# Designing a nanobody against a bacterial SiaC family protein

The target is a bacterial SiaC family regulatory phosphoprotein domain-containing protein: METIIREDTPKTPFVRLDGEKGFVEIKGRSIPENSVDFYKPLIDWIDQYAKSPQENTVINIQLEYFNTSSSKCILDIFKKLELLHKKGHKVQVNWYYEEDDEDMFEAGEDYQSIINLPFKMIEMEE

The starting nanobody, numbered sequentially along its chain: QVQLVESGGGLVQAGGSLRLSCAASGSSVSDYVMGWYRQAPGKQRELVAVIFDEDLKAYADSVEGRSTISSDNAKNTVYLQLSSLKPEDTAVYYCNAIPKNSVSPFRADRYWGQGTQVTVSS

The predicted pose of the binder on its target:
Amino acid sequence: METIIREDTPKTPFVRLDGEKGFVEIKGRSIPENSVDFYKPLIDWIDQYAKSPQENTVINIQLEYFNTSSSKCILDIFKKLELLHKKGHKVQVNWYYEEDDEDMFEAGEDYQSIINLPFKMIEMEE
Amino acid sequence: QVQLVESGGGLVQAGGSLRLSCAASGSSVSDYVMGWYRQAPGKQRELVAVIFDEDLKAYADSVEGRSTISSDNAKNTVYLQLSSLKPEDTAVYYCNAIPKNSVSPFRADRYWGQGTQVTVSS
Repeated sequence: METIIREDTPKTPFVRLDGEKGFVEIKGRSIPENSVDFYKPLIDWIDQYAKSPQENTVINIQLEYFNTSSSKCILDIFKKLELLHKKGHKVQVNWYYEEDDEDMFEAGEDYQSIINLPFKMIEMEE
Repeated sequence: QVQLVESGGGLVQAGGSLRLSCAASGSSVSDYVMGWYRQAPGKQRELVAVIFDEDLKAYADSVEGRSTISSDNAKNTVYLQLSSLKPEDTAVYYCNAIPKNSVSPFRADRYWGQGTQVTVSS
């Protein structure tokens, strides 16, 4: 599969989708006016990747903040990766949060509680 | 602004069932991501179930397979049906609403009910 890179904007995150490495990265701010339109290509990419996945898949989420419509799209992404994990492929979620960002930390814990995937909660120091 | 009032808690024996209700006023539940959290004595509050819409619901592992979250927009009420209850389910259950406004940071505007006690005896 071809690697897809989308540069960040003030309202949308940087995205890296690397099928050869089994690596997904979402970094920055996610407050798009239409989250469904923004995330649909990512979700479609994951659907295609799941047909011939790598043995190990890693997803890094490093968001300063994200809106509620993005939270729904992120859950959809995690649900699809959960299916891959249930089929025996290894999936690791890395959830980054800043030390004093209680909202981002709690959001990660909420996802961890409702998604059966290995989560690492990773504190950033700045 | 939405106000939330939970009901339906009480004392129940292990293996029993309860339906918790979250009646909303001031705004429509359809404008919010609705969720149920619980907090046992001395423990952190934890997410139990969330409903974005009828096509997207999620449940904590501890209650998956024995819980159902649903909404009744006509009654402006969200429900949590719990079955096969265990003593570990004993907690205060809170209803939570997060606006679907796409420009607001997630969880920046959250509304909580006062909670309803569920006690499961062995």

All structures and binding effects here are computed, and none has been tested experimentally.

## Round 1: V33H, A58E, S102H

If V33H, A58E and S102H go ahead, the starting design, our baseline, is predicted to remain the far better binder. The variant cannot be placed reliably on the target. In the baseline, binder V33 and S102 graze target T68 and N67, while A58 rests against target I114. A charged glutamate may suit that greasy neighbor poorly, but any of the changes could be responsible.

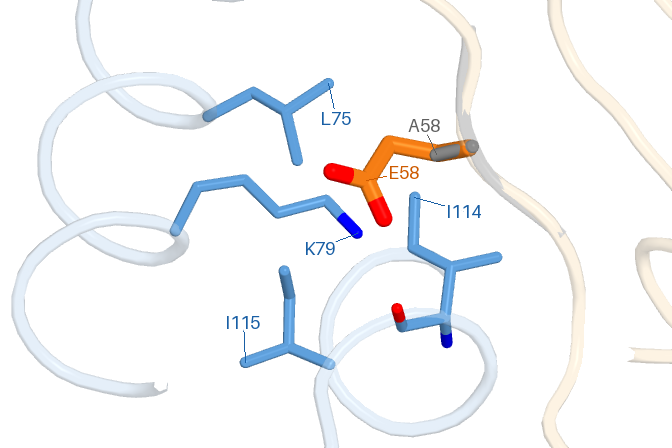
A58E overlaid on the baseline pose near target L75, K79, I114 and I115, with the old side chain gray, the new orange and the target blue. The close-ups each come from a single predicted structure, whose polar contacts are dashed; the text follows the consensus of the predictions, so the two can differ.

## Round 2: F52S, S102Y

F52S with S102Y sends predicted affinity sharply down, and no dependable pose emerges. The baseline's F52, in CDR2, lies against the target helix carrying S71, K72 and L75. Serine is probably too small to cover that surface, though the bulky tyrosine in CDR3 may also contribute.

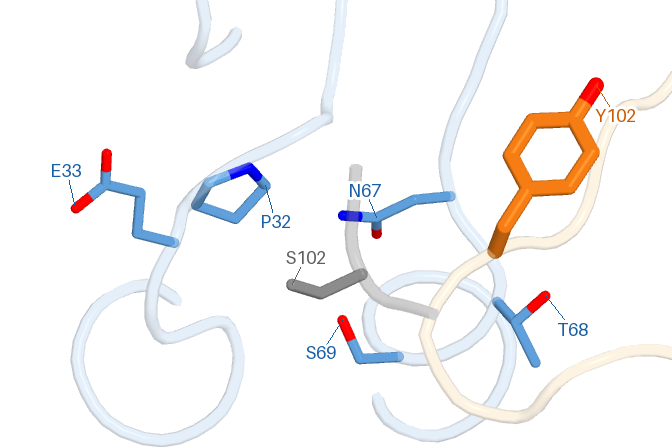
S102Y overlaid on the baseline pose near target N67, T68 and S69.

## Round 3: F106N, R107E

Taken as a pair, F106N and R107E appear to disfavor binding in the model. Binder F106 touches target F66, N67, T68, S71 and A107, but asparagine keeps no lasting contact. Binder R107 forms salt bridges with target E106 and D110, whereas glutamate lands near target D103, where like charges should repel. The binder's R110 also loses its salt bridge to target E106.

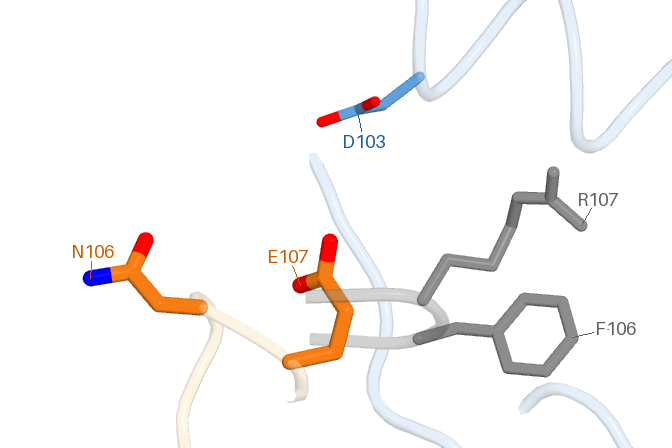
F106N and R107E near target D103, with the old binder overlaid on the new pose.

## Round 4: F52W, P105E

With F52W and P105E, predicted affinity falls steeply, and the binder's placement becomes uncertain. Tryptophan may be too large for the spot against target S71, K72 and L75. Alternatively, glutamate may disturb CDR3, where the rigid P105 leans on target Y65.

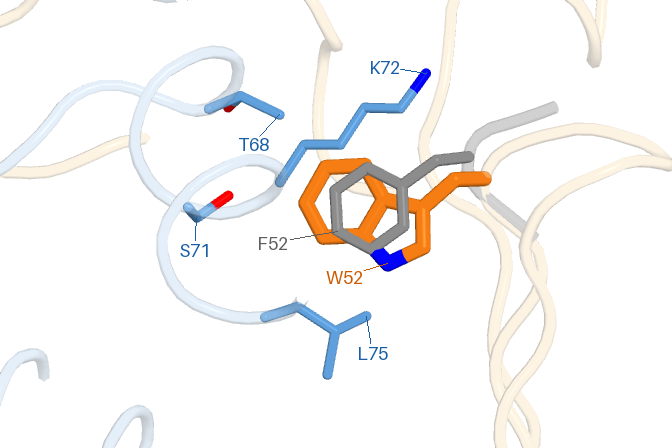
F52W beside target T68, S71, K72 and L75.

## Round 5: D53Y

D53Y is predicted to be unfavorable for binding. The binder's aspartate forms a salt bridge with target K72. Tyrosine still touches that lysine and reaches target S69, but cannot pair with the charge. Since this is the only change, it suggests that the charge pairing is worth more than the added surface.

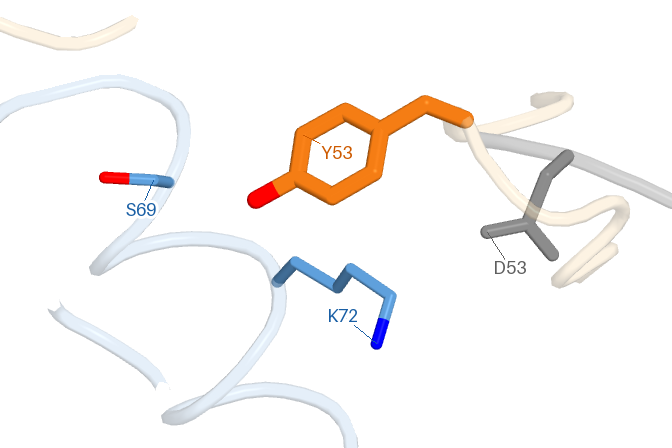
D53Y beside target S69 and K72.

## Round 6: V33L, V103T

If V33L and V103T go ahead, the baseline is expected to be roughly matched as a binder. The longer leucine in CDR1 firms up a faint contact with target T68, while threonine in CDR3 gives up valine's light touch on target I31 and N67. These effects may cancel or both be small, and the baseline stays.

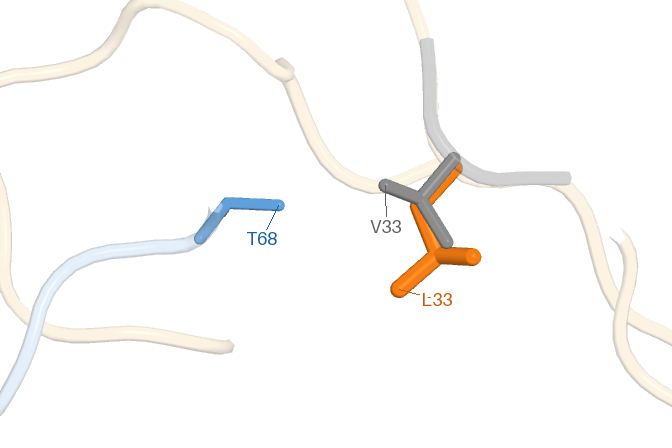
V33L beside target T68.

## Round 7: F52Y, E54D, F106L

F52Y, E54D and F106L together move predicted affinity up, and this becomes the baseline. Binder Y52 keeps the ring's contacts with target S71, K72 and L75, and adds a hydrogen bond to S71. Binder L106 covers less than phenylalanine did, but retains its packing and backbone hydrogen bond with target F66. Position 54 makes no persistent contact either way.

Elsewhere, the binder's framework L47 gains a backbone hydrogen bond to target S113. The tyrosine's new bond is an appealing explanation, although the changes are not separated.

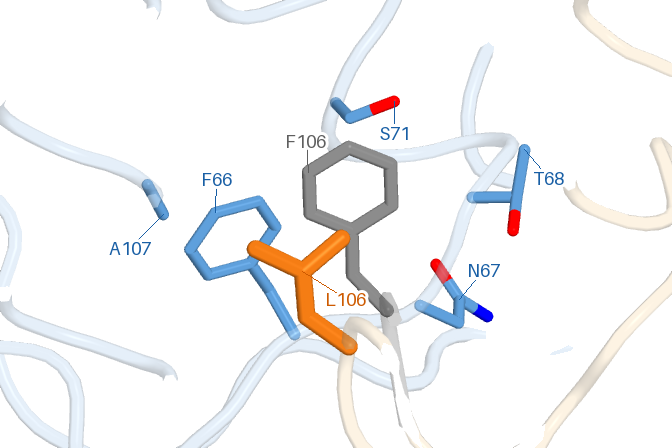
F106L among target F66, N67, T68, S71 and A107.

## Round 8: L56M

Taken on its own, L56M appears to favor binding in the model, and it joins the baseline. Leucine at this CDR2 position already contacts target K72, L75 and K79. Methionine keeps them and adds target D76, probably because its longer, flexible chain can lie farther along the helix.

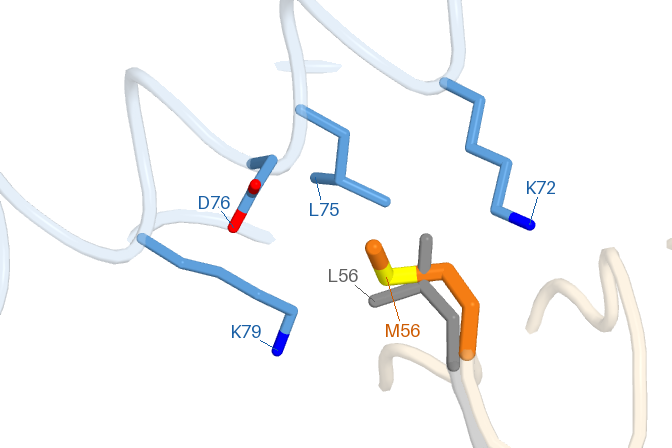
L56M beside target K72, L75, D76 and K79.

## Round 9: P99Q, S102P, V103G

With P99Q, S102P and V103G, predicted affinity drops heavily, leaving no trustworthy pose. In the baseline, binder P99 makes a backbone hydrogen bond to target T68, and S102 and V103 skim the surface around target N67. Removing one proline, adding another and introducing glycine all alter backbone freedom, so CDR3 may lose its shape.

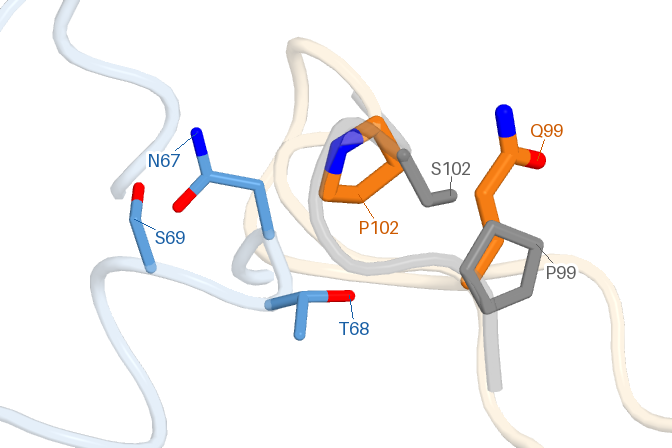
S102P and P99Q overlaid on the baseline pose near target N67, T68 and S69.

## Round 10: Y52F, M56L, L106F

Y52F, M56L and L106F are together predicted to be strongly unfavorable for binding. All restore starting residues. Binder F52 loses the hydrogen bond to target S71, and L56 no longer reaches target D76. Binder F106 touches target F66 and S71 but lacks the backbone bond to F66. This supports the earlier substitutions as a group.

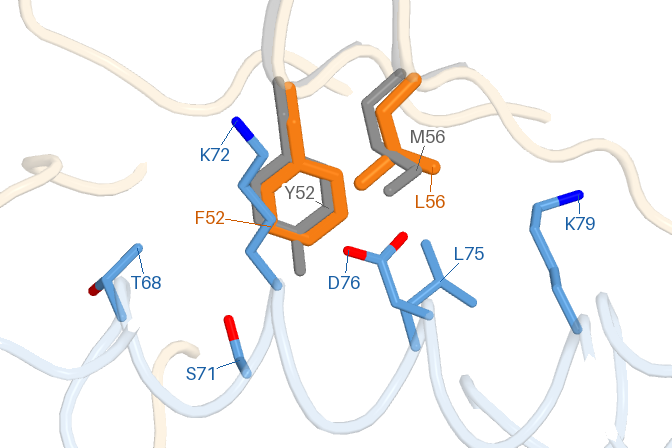
Y52F and M56L beside target S71, K72, L75, D76 and K79.

## Round 11: I98P, L106Y

If I98P and L106Y go ahead, the baseline is predicted to remain the better binder. Proline gives up the binder's marginal contact with target T68. Tyrosine spreads across target F66, A107 and D110, but the backbone bond to F66 disappears, as does the salt bridge from binder R107 to target D110. A large ring here may displace its neighbors, though the proline could also distort CDR3.

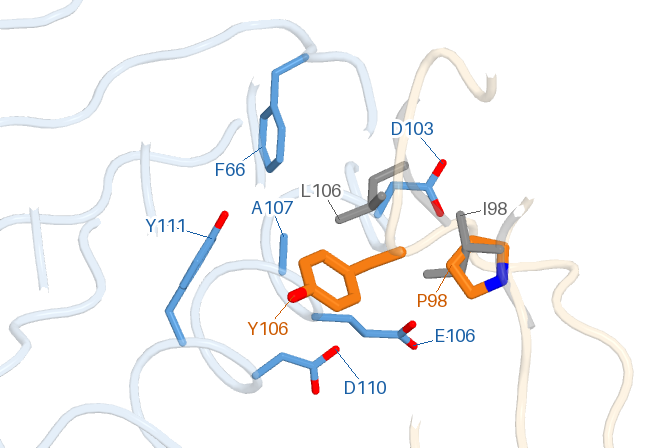
L106Y and I98P with target F66, A107 and D110, the old binder overlaid on the new pose.

## Round 12: L106Q, R107H

L106Q with R107H raises predicted affinity, and both are carried forward. Binder Q106 hydrogen-bonds to the backbone of target F66 and nestles against F66 and M104. Binder H107 gives up arginine's salt bridge with target D110, instead hydrogen-bonding to target D101 and touching D103.

Nearby, binder S102 gains a backbone hydrogen bond with target T68, V103 settles against target I31, and P105 shifts from target Y65 to N67. The benefit may come from a better fit of the whole loop, and neither change can claim it alone.

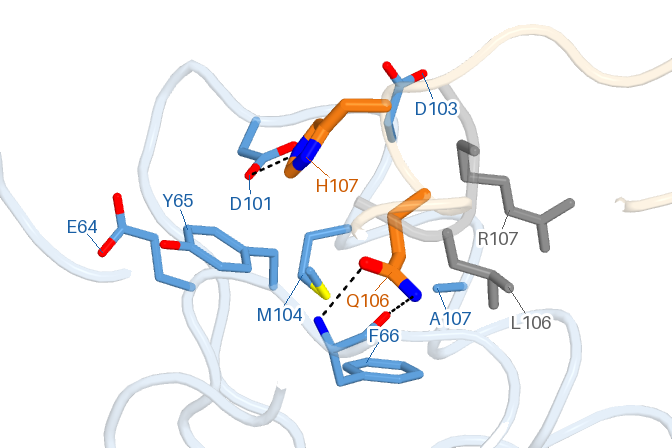
L106Q and R107H near target F66, D101, D103 and M104.

## Round 13: Y52F, P105I

Taken together, Y52F and P105I appear to disfavor binding strongly in the model. Binder F52 preserves the ring contacts but loses the hydrogen bond to target S71. Isoleucine trades proline's contacts with target N67 and T68 for packing and a backbone bond with F66, and binder H107 lets go of target D101. As in round 10, a large loss accompanies removal of the hydroxyl, but again other changes could contribute.

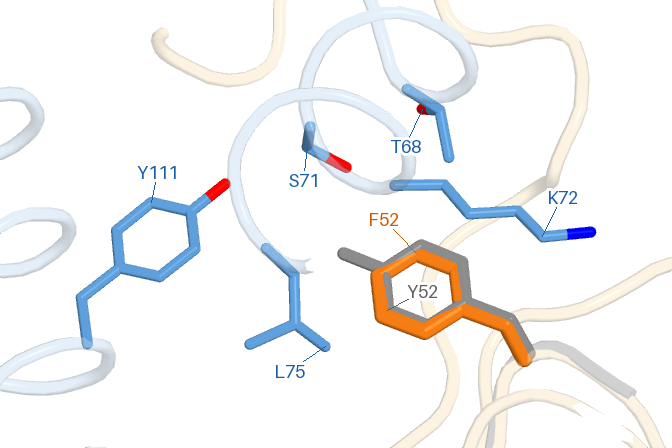
Y52F beside target S71, K72 and L75.

## Round 14: A58S, P99R

With A58S and P99R, predicted affinity falls a long way, and the model finds no convincing placement. The baseline's A58 sits against target L75 and I114, a hydrophobic patch that may resist a hydroxyl. Arginine, meanwhile, replaces the proline whose backbone bonds to target T68. Either change could matter.

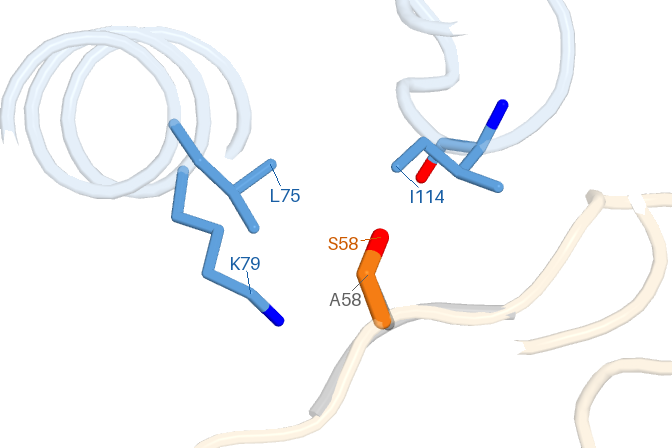
A58S overlaid on the baseline pose near target L75, K79 and I114.

## Round 15: Y52R, S102T, V103F

The combination of Y52R, S102T and V103F is predicted to be highly unfavorable for binding. The nanobody adopts a different pose, with its R52 at target I114, away from the S71 helix. Binder T102 loses the backbone bond to target T68, and F103 leaves target I31 and N67 for D110 and I114. These new contacts seem a poor substitute for the original anchors.

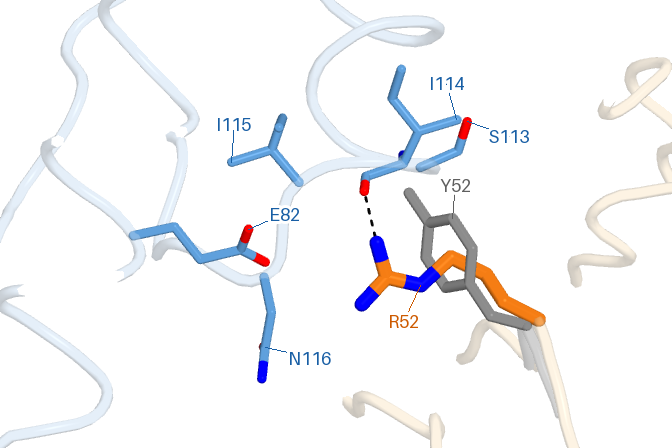
Y52R near target S113, I114 and N116, with the old binder overlaid on the new pose.

## Round 16: V103P

If V103P goes ahead, the baseline is expected to stay the better binder. Binder V103 rests on target I31 and shares a backbone hydrogen bond with target N67. Proline only brushes I31 and loses that bond, plausibly because it has no backbone NH and restricts the loop. Binder S102 also loses its bond to target T68, suggesting that the disturbance spreads along CDR3.

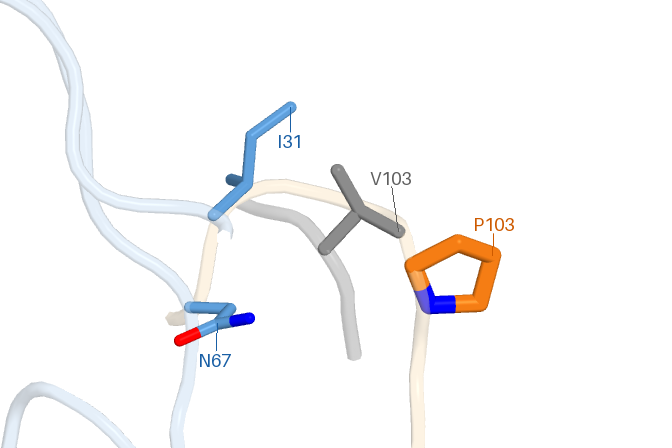
V103P beside target I31 and N67.

## Round 17: I98V, S104G

I98V with S104G brings predicted affinity down. Before and after, binder position 98 only grazes target T68, and position 104 target Y65 and F66, so their own contacts do not explain the result. However, binder P105 loses contact with target N67 and T68, and H107 loses its hydrogen bond to target D101. Glycine's flexibility may loosen the loop.

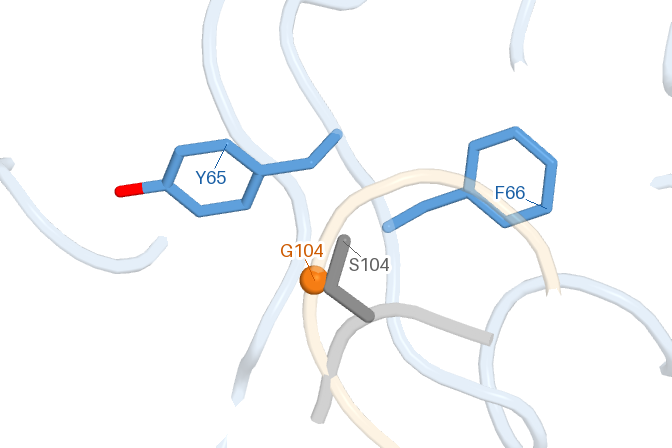
S104G beside target Y65 and F66.

## What this target wants

The best design comes from round 12 and is predicted to bind far better than the start, with a confidently modeled interface. It carries F52Y, E54D, L56M, F106Q and R107H.

Final sequence: QVQLVESGGGLVQAGGSLRLSCAASGSSVSDYVMGWYRQAPGKQRELVAVIYDDDMKAYADSVEGRSTISSDNAKNTVYLQLSSLKPEDTAVYYCNAIPKNSVSPQHADRYWGQGTQVTVSS

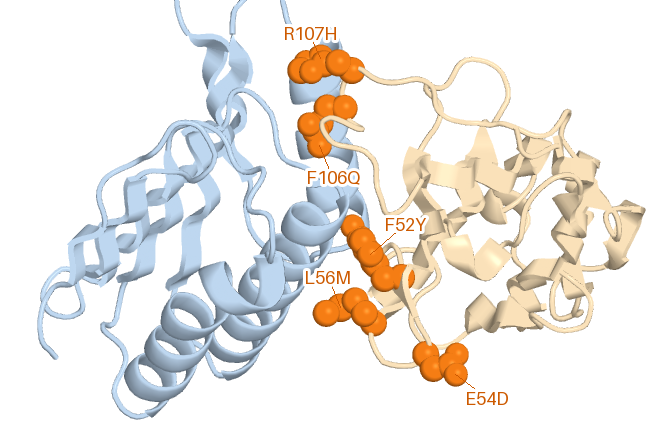
The final complex, with the target pale blue, the binder pale orange and side chains that differ from the start as orange spheres.

In the binder's CDR2, the predictions favor tyrosine at 52 to cover the target helix and bond to its S71, a negative charge at 53 facing target K72, and flexible methionine at 56. Small, nonpolar A58 fits against target L75 and I114. Framework Y37 and L47, never varied, hold target D110 and I114.

In CDR3, they favor keeping P99, S102, V103 and P105 along target N67 and T68, with polar Q106 and H107 reaching target F66 and D101. Binder R110 adds a salt bridge to target D110.

The predictions argue against losing the charge at binder position 53 or putting proline at 103. With less certainty, since these changes came in groups, they also discourage replacing Y52 or A58, placing an acid at 107, and adding glycine or moving prolines within CDR3.